# Mutating a minibinder against a fructose phosphotransferase

## How does the starting design sit?

The starting design is a 94-residue minibinder that lays two helices against protein-N(pi)-phosphohistidine--D-fructose phosphotransferase from Gammaproteobacteria.

Target sequence, possibly a single domain: MIKLHISAVTACISGVAHTYMAATQLEKIAPSRNWQIKVETQGALGIENELQPDDIAQSDVVLLIHNTAIKMPERFEKCRCIEMDISQFLLNNNKLCQAVEKIMLRPQGTRVVLD

Starting binder: SDAAEEAFDDSMFEILRGPNDPFQAPYTPIIRSLMDQIAAETSGKKKAELKAQLAKVEAETRPFNEKLHAFFVILRNRSRARIKRQQARAAQQQ

Backbone model:
């Protein structure tokens, strides 16, 4: 019921399939969880749907779903951040969803890395 | 139907994402190895040589990656359209 503003970044080593699969999956699970979500993809052909300063400032949680280094990570240093391996997320997103609920009990700047 | 469309699109993602991708699978170990070597290398000259090798691999894969990108953008947009239709139907029933 409580609406959350979520910003996310997806990035994978090949820069194509996993990056877009993860972005699509995040967008699909958001409505039933009352997430207002914007997903930036950092793919082989460049950054798309780039998070703007206002998107980041509004974010309750930032999701970093990747298996390669993301660009401009300093944008998120003051945010609640959850990091997860992109292959693990695609296999099962339950851990991510549970972590979003838990991190809301923590202050801004909290960083959680999921196995 | 929306359900049938989603199932087909999910199947297409699964076929193309894993180690069974005949176009990406040969290059992924090479790219990963080069990135690891670049991260560990302390000589600026040797690091630049490794980065040049990586750029060559990325250039060889770029034409195929452009086609895959266009295809996955279509699938993502189809998913967004399905979500919008579901939300519109829910709003009409209220």
């Amino acid at each position: 019921m409580i609406k959350l503003h979520i910003s996310a970044v997806t990035a994978c080593i090949s820069g194509v399939a996993h990056t877009y699969m993860a972005a699509t999956q995040l967008e699909k699970i958001a409505p039933s969880r009352n997430w207002q979500i914007k997903v930036e993809t950092q793919g082989a052909l460049g950054i798309e749907n780039e998070l703007q300063p206002d998107d980041i400032a509004q974010s309750d949680v930032v999701l970093l779903i990747h298996n390669t280094a993301i660009k401009m990570p300093e944008r998120f240093e003051k945010c609640r951040c959850i990091e997860m391996d992109i292959s693990q997320f695609l296999l099962n997103n339950n851990k991510l969803c549970q972590a979003v609920e838990k991190i809301m009990l923590r202050p801004q700047g909290t960083r959680v890395v999921l196995d | 139907s929306d359900a049938a469309e989603e199932a087909f699109d999910d199947s297409m993602f699964e076929i193309l994402r894993g180690p069974n991708d005949p176009f990406q699978a040969p290059y992924t170990p090479i790219i990963r190895s080069l990135m690891d070597q670049i991260a560990a290398e302390t000589s600026g000259k040797k690091k630049a040589e490794l980065k040049a090798q990586l750029a060559k691999v990325e250039a060889e894969t770029r034409p195929f990656n452009e086609k895959l990108h266009a295809f996955f953008v279509i699938l993502r947009n189809r998913s967004r359209a399905r979500i919008k239709r579901q939300q519109a139907r829910a709003a009409q029933q209220q």

On the binder's first helix, Glu6 and Asp10 form salt bridges with target Lys28, Phe13 rests on target Tyr20, Met21 and Thr24, and Ile31, Arg32 and Met35 gather around target Ile13. On the second, His69 hydrogen-bonds to target Tyr20 and Glu48, while Arg76 and Arg80 pair with target Glu27.

All structures and binding effects here come from computation, not measurement. Mutations always refer to the binder. Each mutant is compared with the parent sequence, the best design so far, and is carried forward only if it improves on it.

## Glu6Asn + Arg32Glu + Arg76Gly

What happens when two charges are removed and another is reversed?

Result: Predicted affinity decreases. Gly76 loses the salt bridge to target Glu27, Asn6 trades its bridge to target Lys28 for a hydrogen bond, and Glu32 still touches target Ile13. Lost charge pairing is a plausible cause.

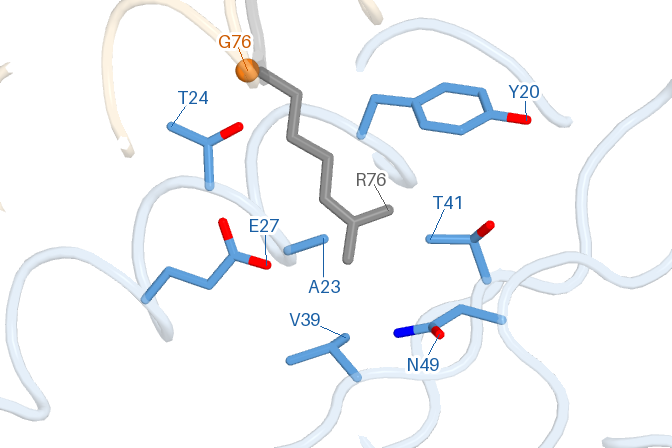
Arg76Gly near target Glu27 and Val39, with the old side chain gray, the new one orange and target residues blue. Only one of the repeated predictions is pictured each time, with dashes for its possible hydrogen bonds; a bond that most other predictions lack is treated as absent in the text.

## Arg76Glu

How does an acid fare at position 76?

Result: Predicted affinity decreases sharply, and the binder cannot be placed reliably. Arg76 bonded to target Glu27 and the backbone of target Val39. Glutamate can replace neither bond and probably repels Glu27.

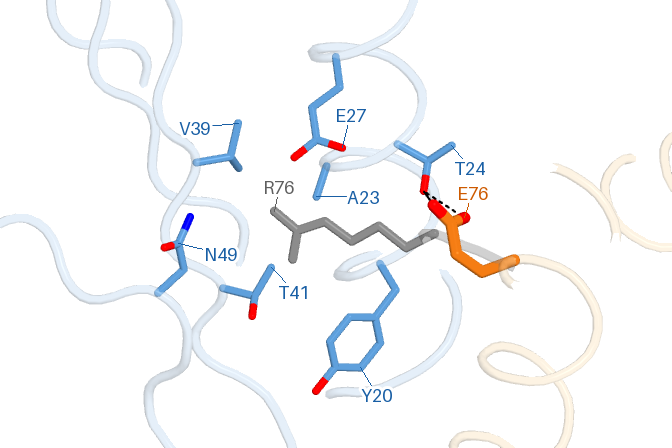
Arg76Glu beside target Thr24, Glu27 and Val39.

## Glu14Met + Leu68Val + His69Trp

What comes of resizing two second-helix contacts and replacing a peripheral acid?

Result: A large decrease in predicted affinity follows, with no dependable binding geometry. Glu14 only grazed target Met21, whereas Leu68 covered target Val16 and His69 sat among target Tyr20, Leu45 and Glu48. Tryptophan may be too bulky there, though its effect is not isolated.

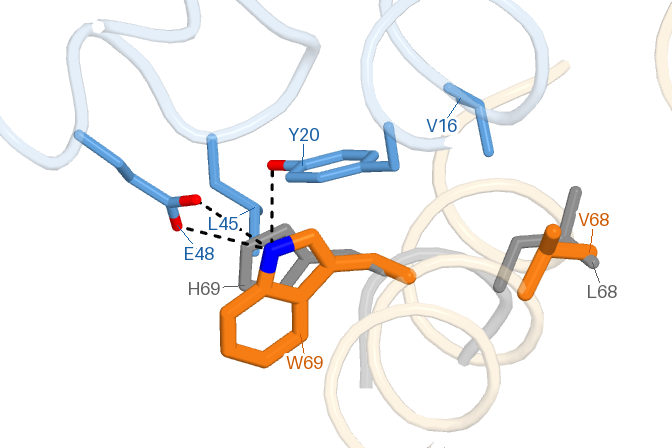
His69Trp and Leu68Val with target Val16, Tyr20, Leu45 and Glu48.

## Met35Lys

What does lysine do beside target Ile13?

Result: Predicted affinity increases, and Met35Lys joins the parent sequence. Methionine simply leaned on target Ile13, while lysine hydrogen-bonds to that residue's backbone and to target Thr68. Its amine apparently suits the polar groups on these loops.

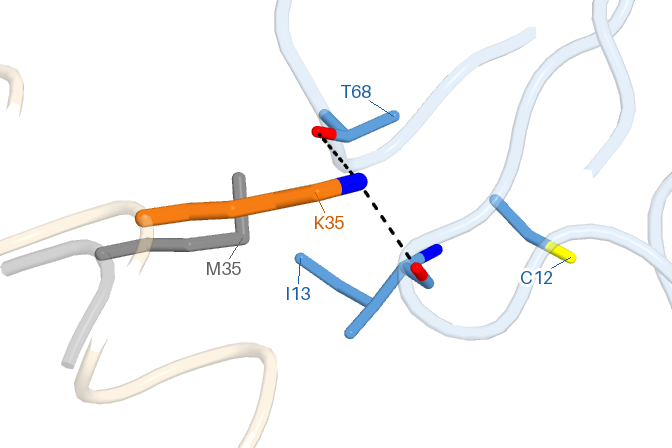
Met35Lys near target Cys12, Ile13 and Thr68.

## Phe13Met + Arg17Lys + Phe72Met

What if two rings become methionines and an arginine becomes lysine?

Result: Predicted affinity is essentially unchanged. Met13 still covers target Met21 and Thr24, and Met72 keeps target Ala17, Tyr20 and Met21. Lys17 gains a hydrogen bond to the backbone of target Leu90, but binder Leu16 loses its hold.

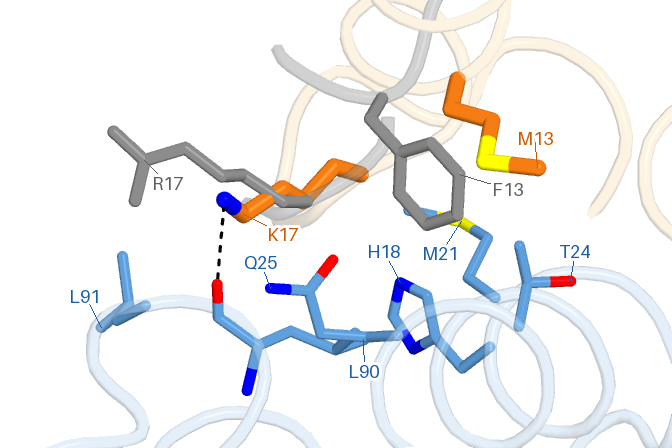
Arg17Lys and Phe13Met with target Met21, Thr24 and Leu90.

## Phe13Met + Phe72Met

How do the methionines behave alone?

Result: Again, predicted affinity holds about level. Both stay on the target helix, although position 72 loses target Met21. Comparison with the previous mutant suggests that Arg17Lys matters little here.

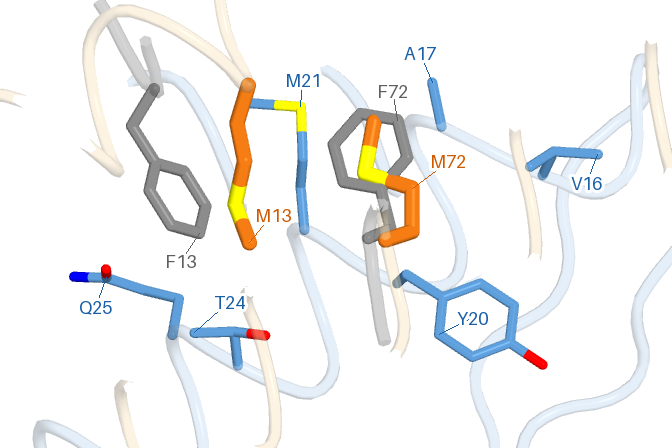
Phe72Met and Phe13Met against target Ala17, Tyr20, Met21 and Thr24.

## Gln24Asn + Lys35Glu + Asn65Asp

What follows from a shorter amide and two new acids?

Result: Predicted affinity decreases greatly. Asn24 loses glutamine's hydrogen bonds to the backbone of target Ser14 and Ala17, and Glu35 loses lysine's bonds to target Ile13 and Thr68. Asp65 stays on target Val16. The missing hydrogen-bond donors probably contribute.

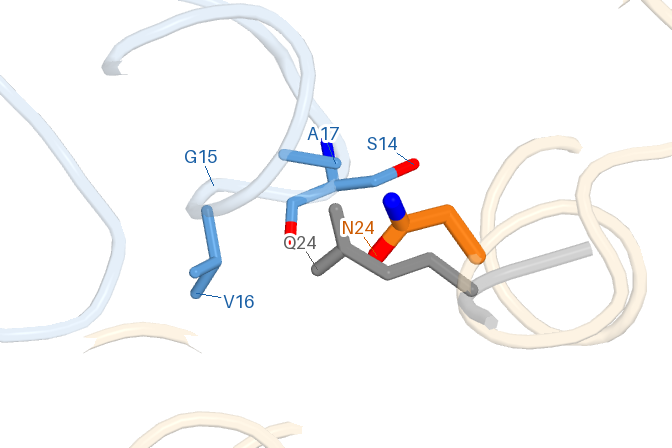
Gln24Asn beside target Ser14, Val16 and Ala17.

## Ser79His

How is a larger side chain received at position 79?

Result: There is a steep decrease in predicted affinity. Serine skimmed target Thr24 and Lys28, and histidine presses on Thr24. Elsewhere, binder Arg17 leaves target Leu90 and binder Thr28 loses its bond to target Ser14, so the ring may displace the binder.

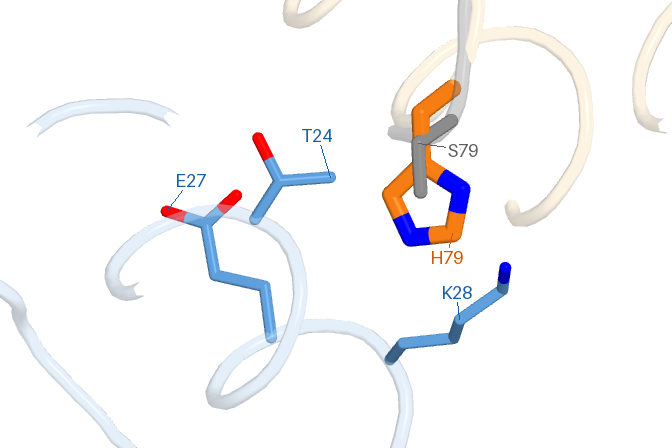
Ser79His near target Thr24, Glu27 and Lys28.

## Leu16Ser + Asp21Ser + Ile31Val

What does trimming three first-helix side chains do?

Result: It decreases predicted affinity. Leu16, Asp21 and Ile31 rested on target Met21, Ala17 and Ile13, respectively. Their replacements make fleeting contact at most, presumably leaving these nonpolar surfaces less covered.

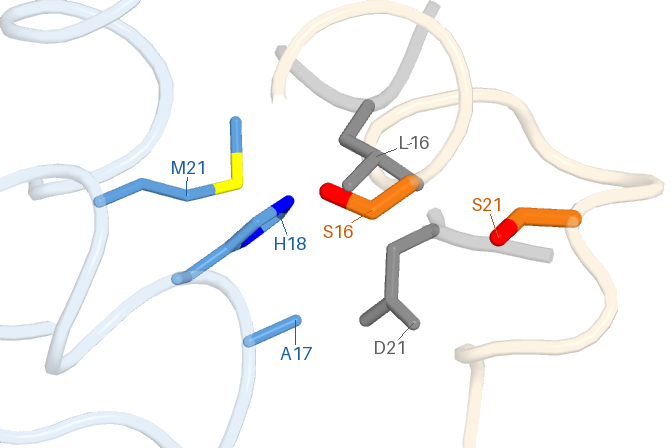
Leu16Ser and Asp21Ser with target Ala17, His18 and Met21.

## Arg17Lys + His69Arg

What happens with lysine at 17 and arginine at 69?

Result: Predicted affinity increases, and both enter the parent sequence. Arg69 keeps histidine's neighbors while adding a salt bridge to target Glu48 and a hydrogen bond to target Tyr20. Lys17 moves from target Leu90 to Leu91. The new charge pair is a plausible explanation, but His69Arg is not tested alone.

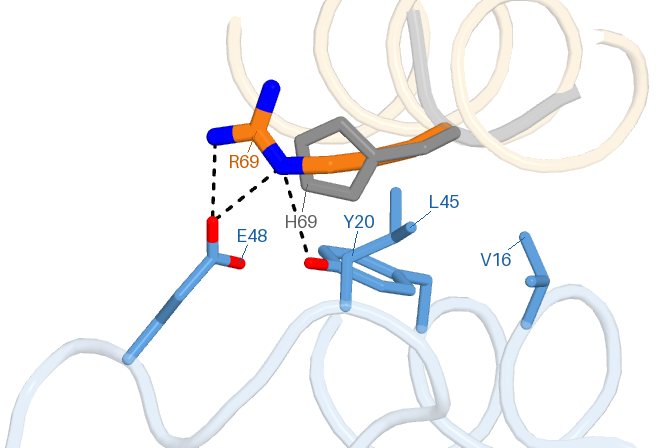
His69Arg among target Tyr20, Leu45 and Glu48.

## Phe13Met + Phe72Met

How does the methionine pair fare in this parent sequence?

Result: This time predicted affinity decreases. Met13 exchanges target Gln25 and Leu90 for Thr24, and Met72 loses target Ala17. The pair was neutral earlier, so its effect seems to depend on the surrounding sequence.

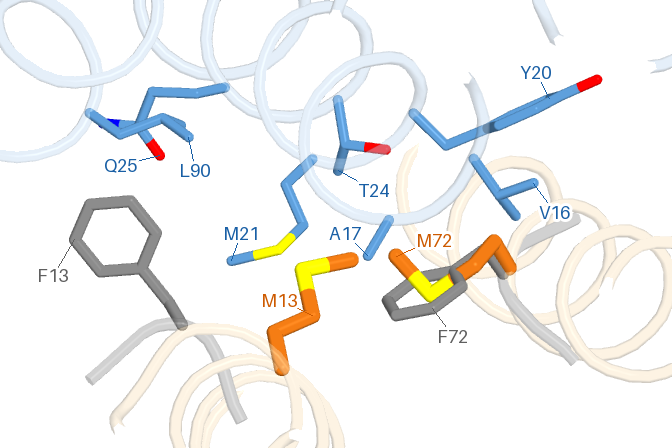
Phe72Met and Phe13Met with target Ala17, Met21, Gln25 and Leu90.

## Phe13Met + Pro19Ile + Phe71Pro

What if Phe13Met comes with one proline removed and another introduced?

Result: An increase in predicted affinity brings all three into the parent sequence. Met13 again trades target Gln25 and Leu90 for Thr24, while neither Ile19 nor Pro71 touches the target consistently. Binder Lys17 gains target Met21, and binder Asn20 gains target Ala17. The contacts do not clearly explain the improvement, which may involve backbone shape.

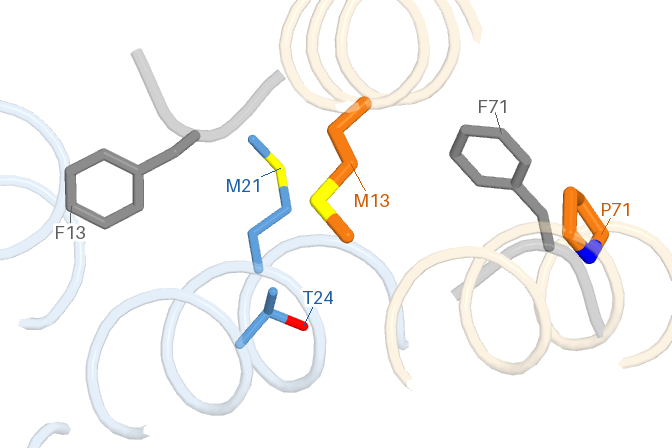
Phe13Met and Phe71Pro with target Met21 and Thr24, the old binder overlaid on the new pose.

## Lys17Arg + Ile19Pro + Thr28Val

What do two reversions and a valine at 28 bring?

Result: Predicted affinity decreases sharply, leaving the binder's placement uncertain. Lys17 lay on target His18 and Met21, and Thr28 hydrogen-bonded to target Ser14. Valine lacks the hydroxyl for that bond, and proline may also alter the backbone.

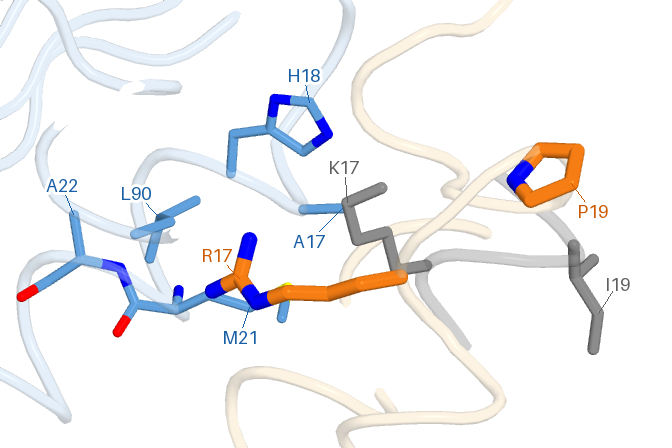
Lys17Arg and Ile19Pro near target His18 and Met21, the mutant overlaid on the earlier pose.

## Met13Trp + Lys17Arg + Ile31Arg

How do larger first-helix side chains fare?

Result: Predicted affinity decreases markedly, and no trustworthy pose emerges. Tryptophan may crowd target Met21 and Thr24, where Met13 sat, and Arg31 brings charge to a formerly nonpolar contact with target Ile13. The individual effects cannot be separated.

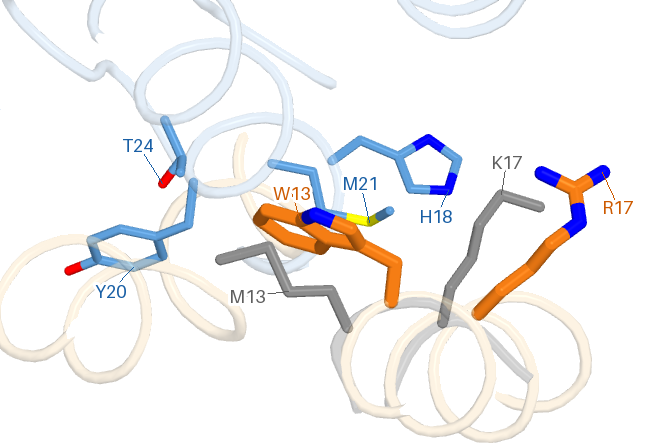
Lys17Arg and Met13Trp near target His18, Met21 and Thr24, the mutant overlaid on the earlier pose.

## Lys17Tyr + Asn65His + Arg69Asn

What happens with rings at 17 and 65 and an amide at 69?

Result: Predicted affinity decreases. Tyr17 preserves lysine's contacts, and His65 adds target Gly15 and Ala44. Asn69 still bonds to target Tyr20 but loses the salt bridge to target Glu48, which may outweigh the added contact.

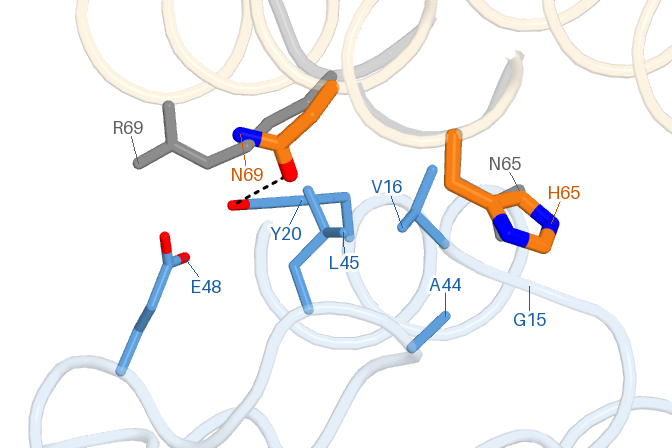
Arg69Asn and Asn65His with target Tyr20, Ala44, Leu45 and Glu48.

## Glu6Met + Lys35Leu + Arg69Met

What if three charged residues turn hydrophobic?

Result: The combination decreases predicted affinity. Met69 spreads over target Val16, Tyr20, Ala44 and Leu45, but the bridges from positions 6 and 69 to target Lys28 and Glu48 vanish, and Leu35 scarcely reaches target Ile13. Nonpolar contact seems a poor substitute for these charge pairs.

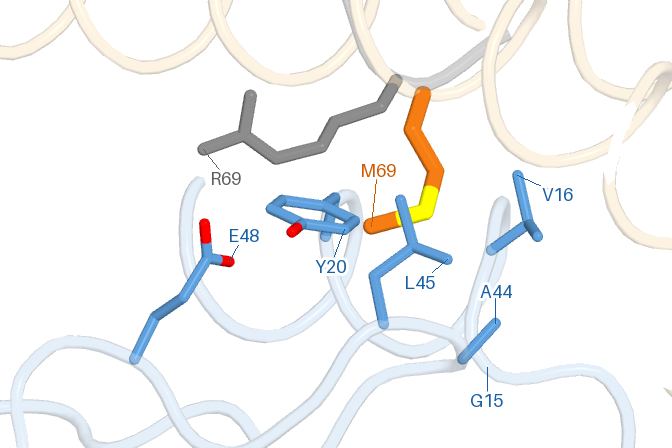
Arg69Met among target Val16, Tyr20, Leu45 and Glu48.

## Asp10Asn + Asn20His + Ile31Ser

What do three polar replacements on the first helix do?

Result: Predicted affinity decreases. His20 adds a hydrogen bond to target Ser14, and Ser31 still meets target Ile13, but Asn10 gives up the salt bridge to target Lys28. Binder Arg69 also loses its bond to target Tyr20. These losses may dominate.

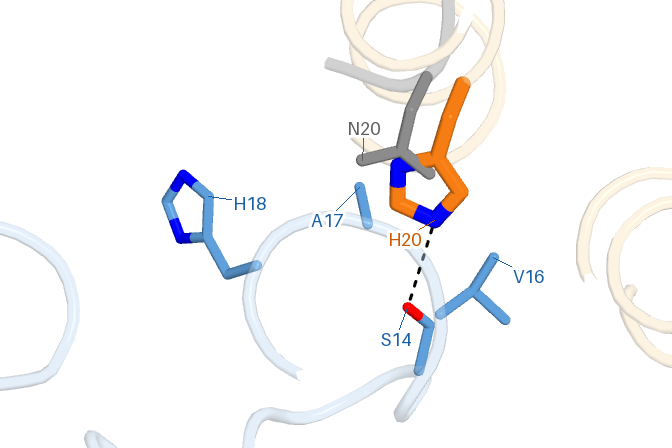
Asn20His beside target Ser14, Val16 and Ala17.

## Which design comes out best?

The best design carries Phe13Met + Arg17Lys + Pro19Ile + Met35Lys + His69Arg + Phe71Pro. Its predicted affinity is far above that of the start, and its interface is modelled with confidence.

Final binder: SDAAEEAFDDSMMEILKGINDPFQAPYTPIIRSLKDQIAAETSGKKKAELKAQLAKVEAETRPFNEKLRAPFVILRNRSRARIKRQQARAAQQQ

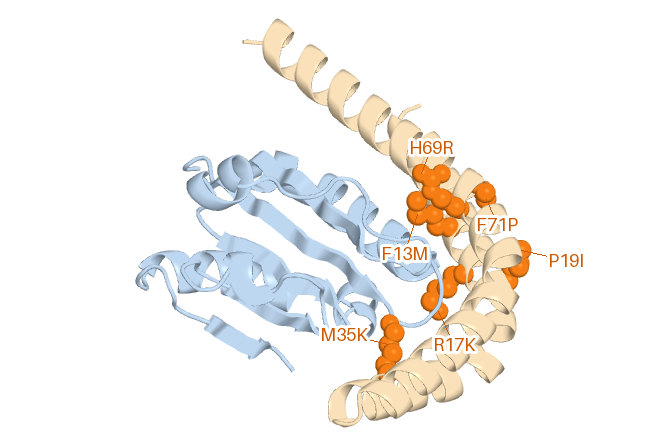
The final complex, with the target pale blue, the binder pale orange and the changed side chains as orange spheres.

## What does this target want from a binder?

The predictions favor complementary charges: binder Arg76 and Arg80 against target Glu27, Arg69 against target Glu48, and Glu6 and Asp10 against target Lys28. Of these, only Arg76 is tested alone.

Around target Ile13 and Ser14, they favor a binder with nonpolar Ile31 and polar Gln24, Thr28 and Lys35, although that lysine's hydrogen bonds do not persist in the final model. The target helix from Ala17 to Thr24 takes hydrophobic cover, from phenylalanine at binder position 72 and methionine or phenylalanine at 13.

The predictions most directly disfavor glutamate at binder position 76 and histidine at 79. Combined mutants also caution against tryptophan at 13 or 69, shortening the first helix's contact residues, and trading salt bridges for extra nonpolar contact.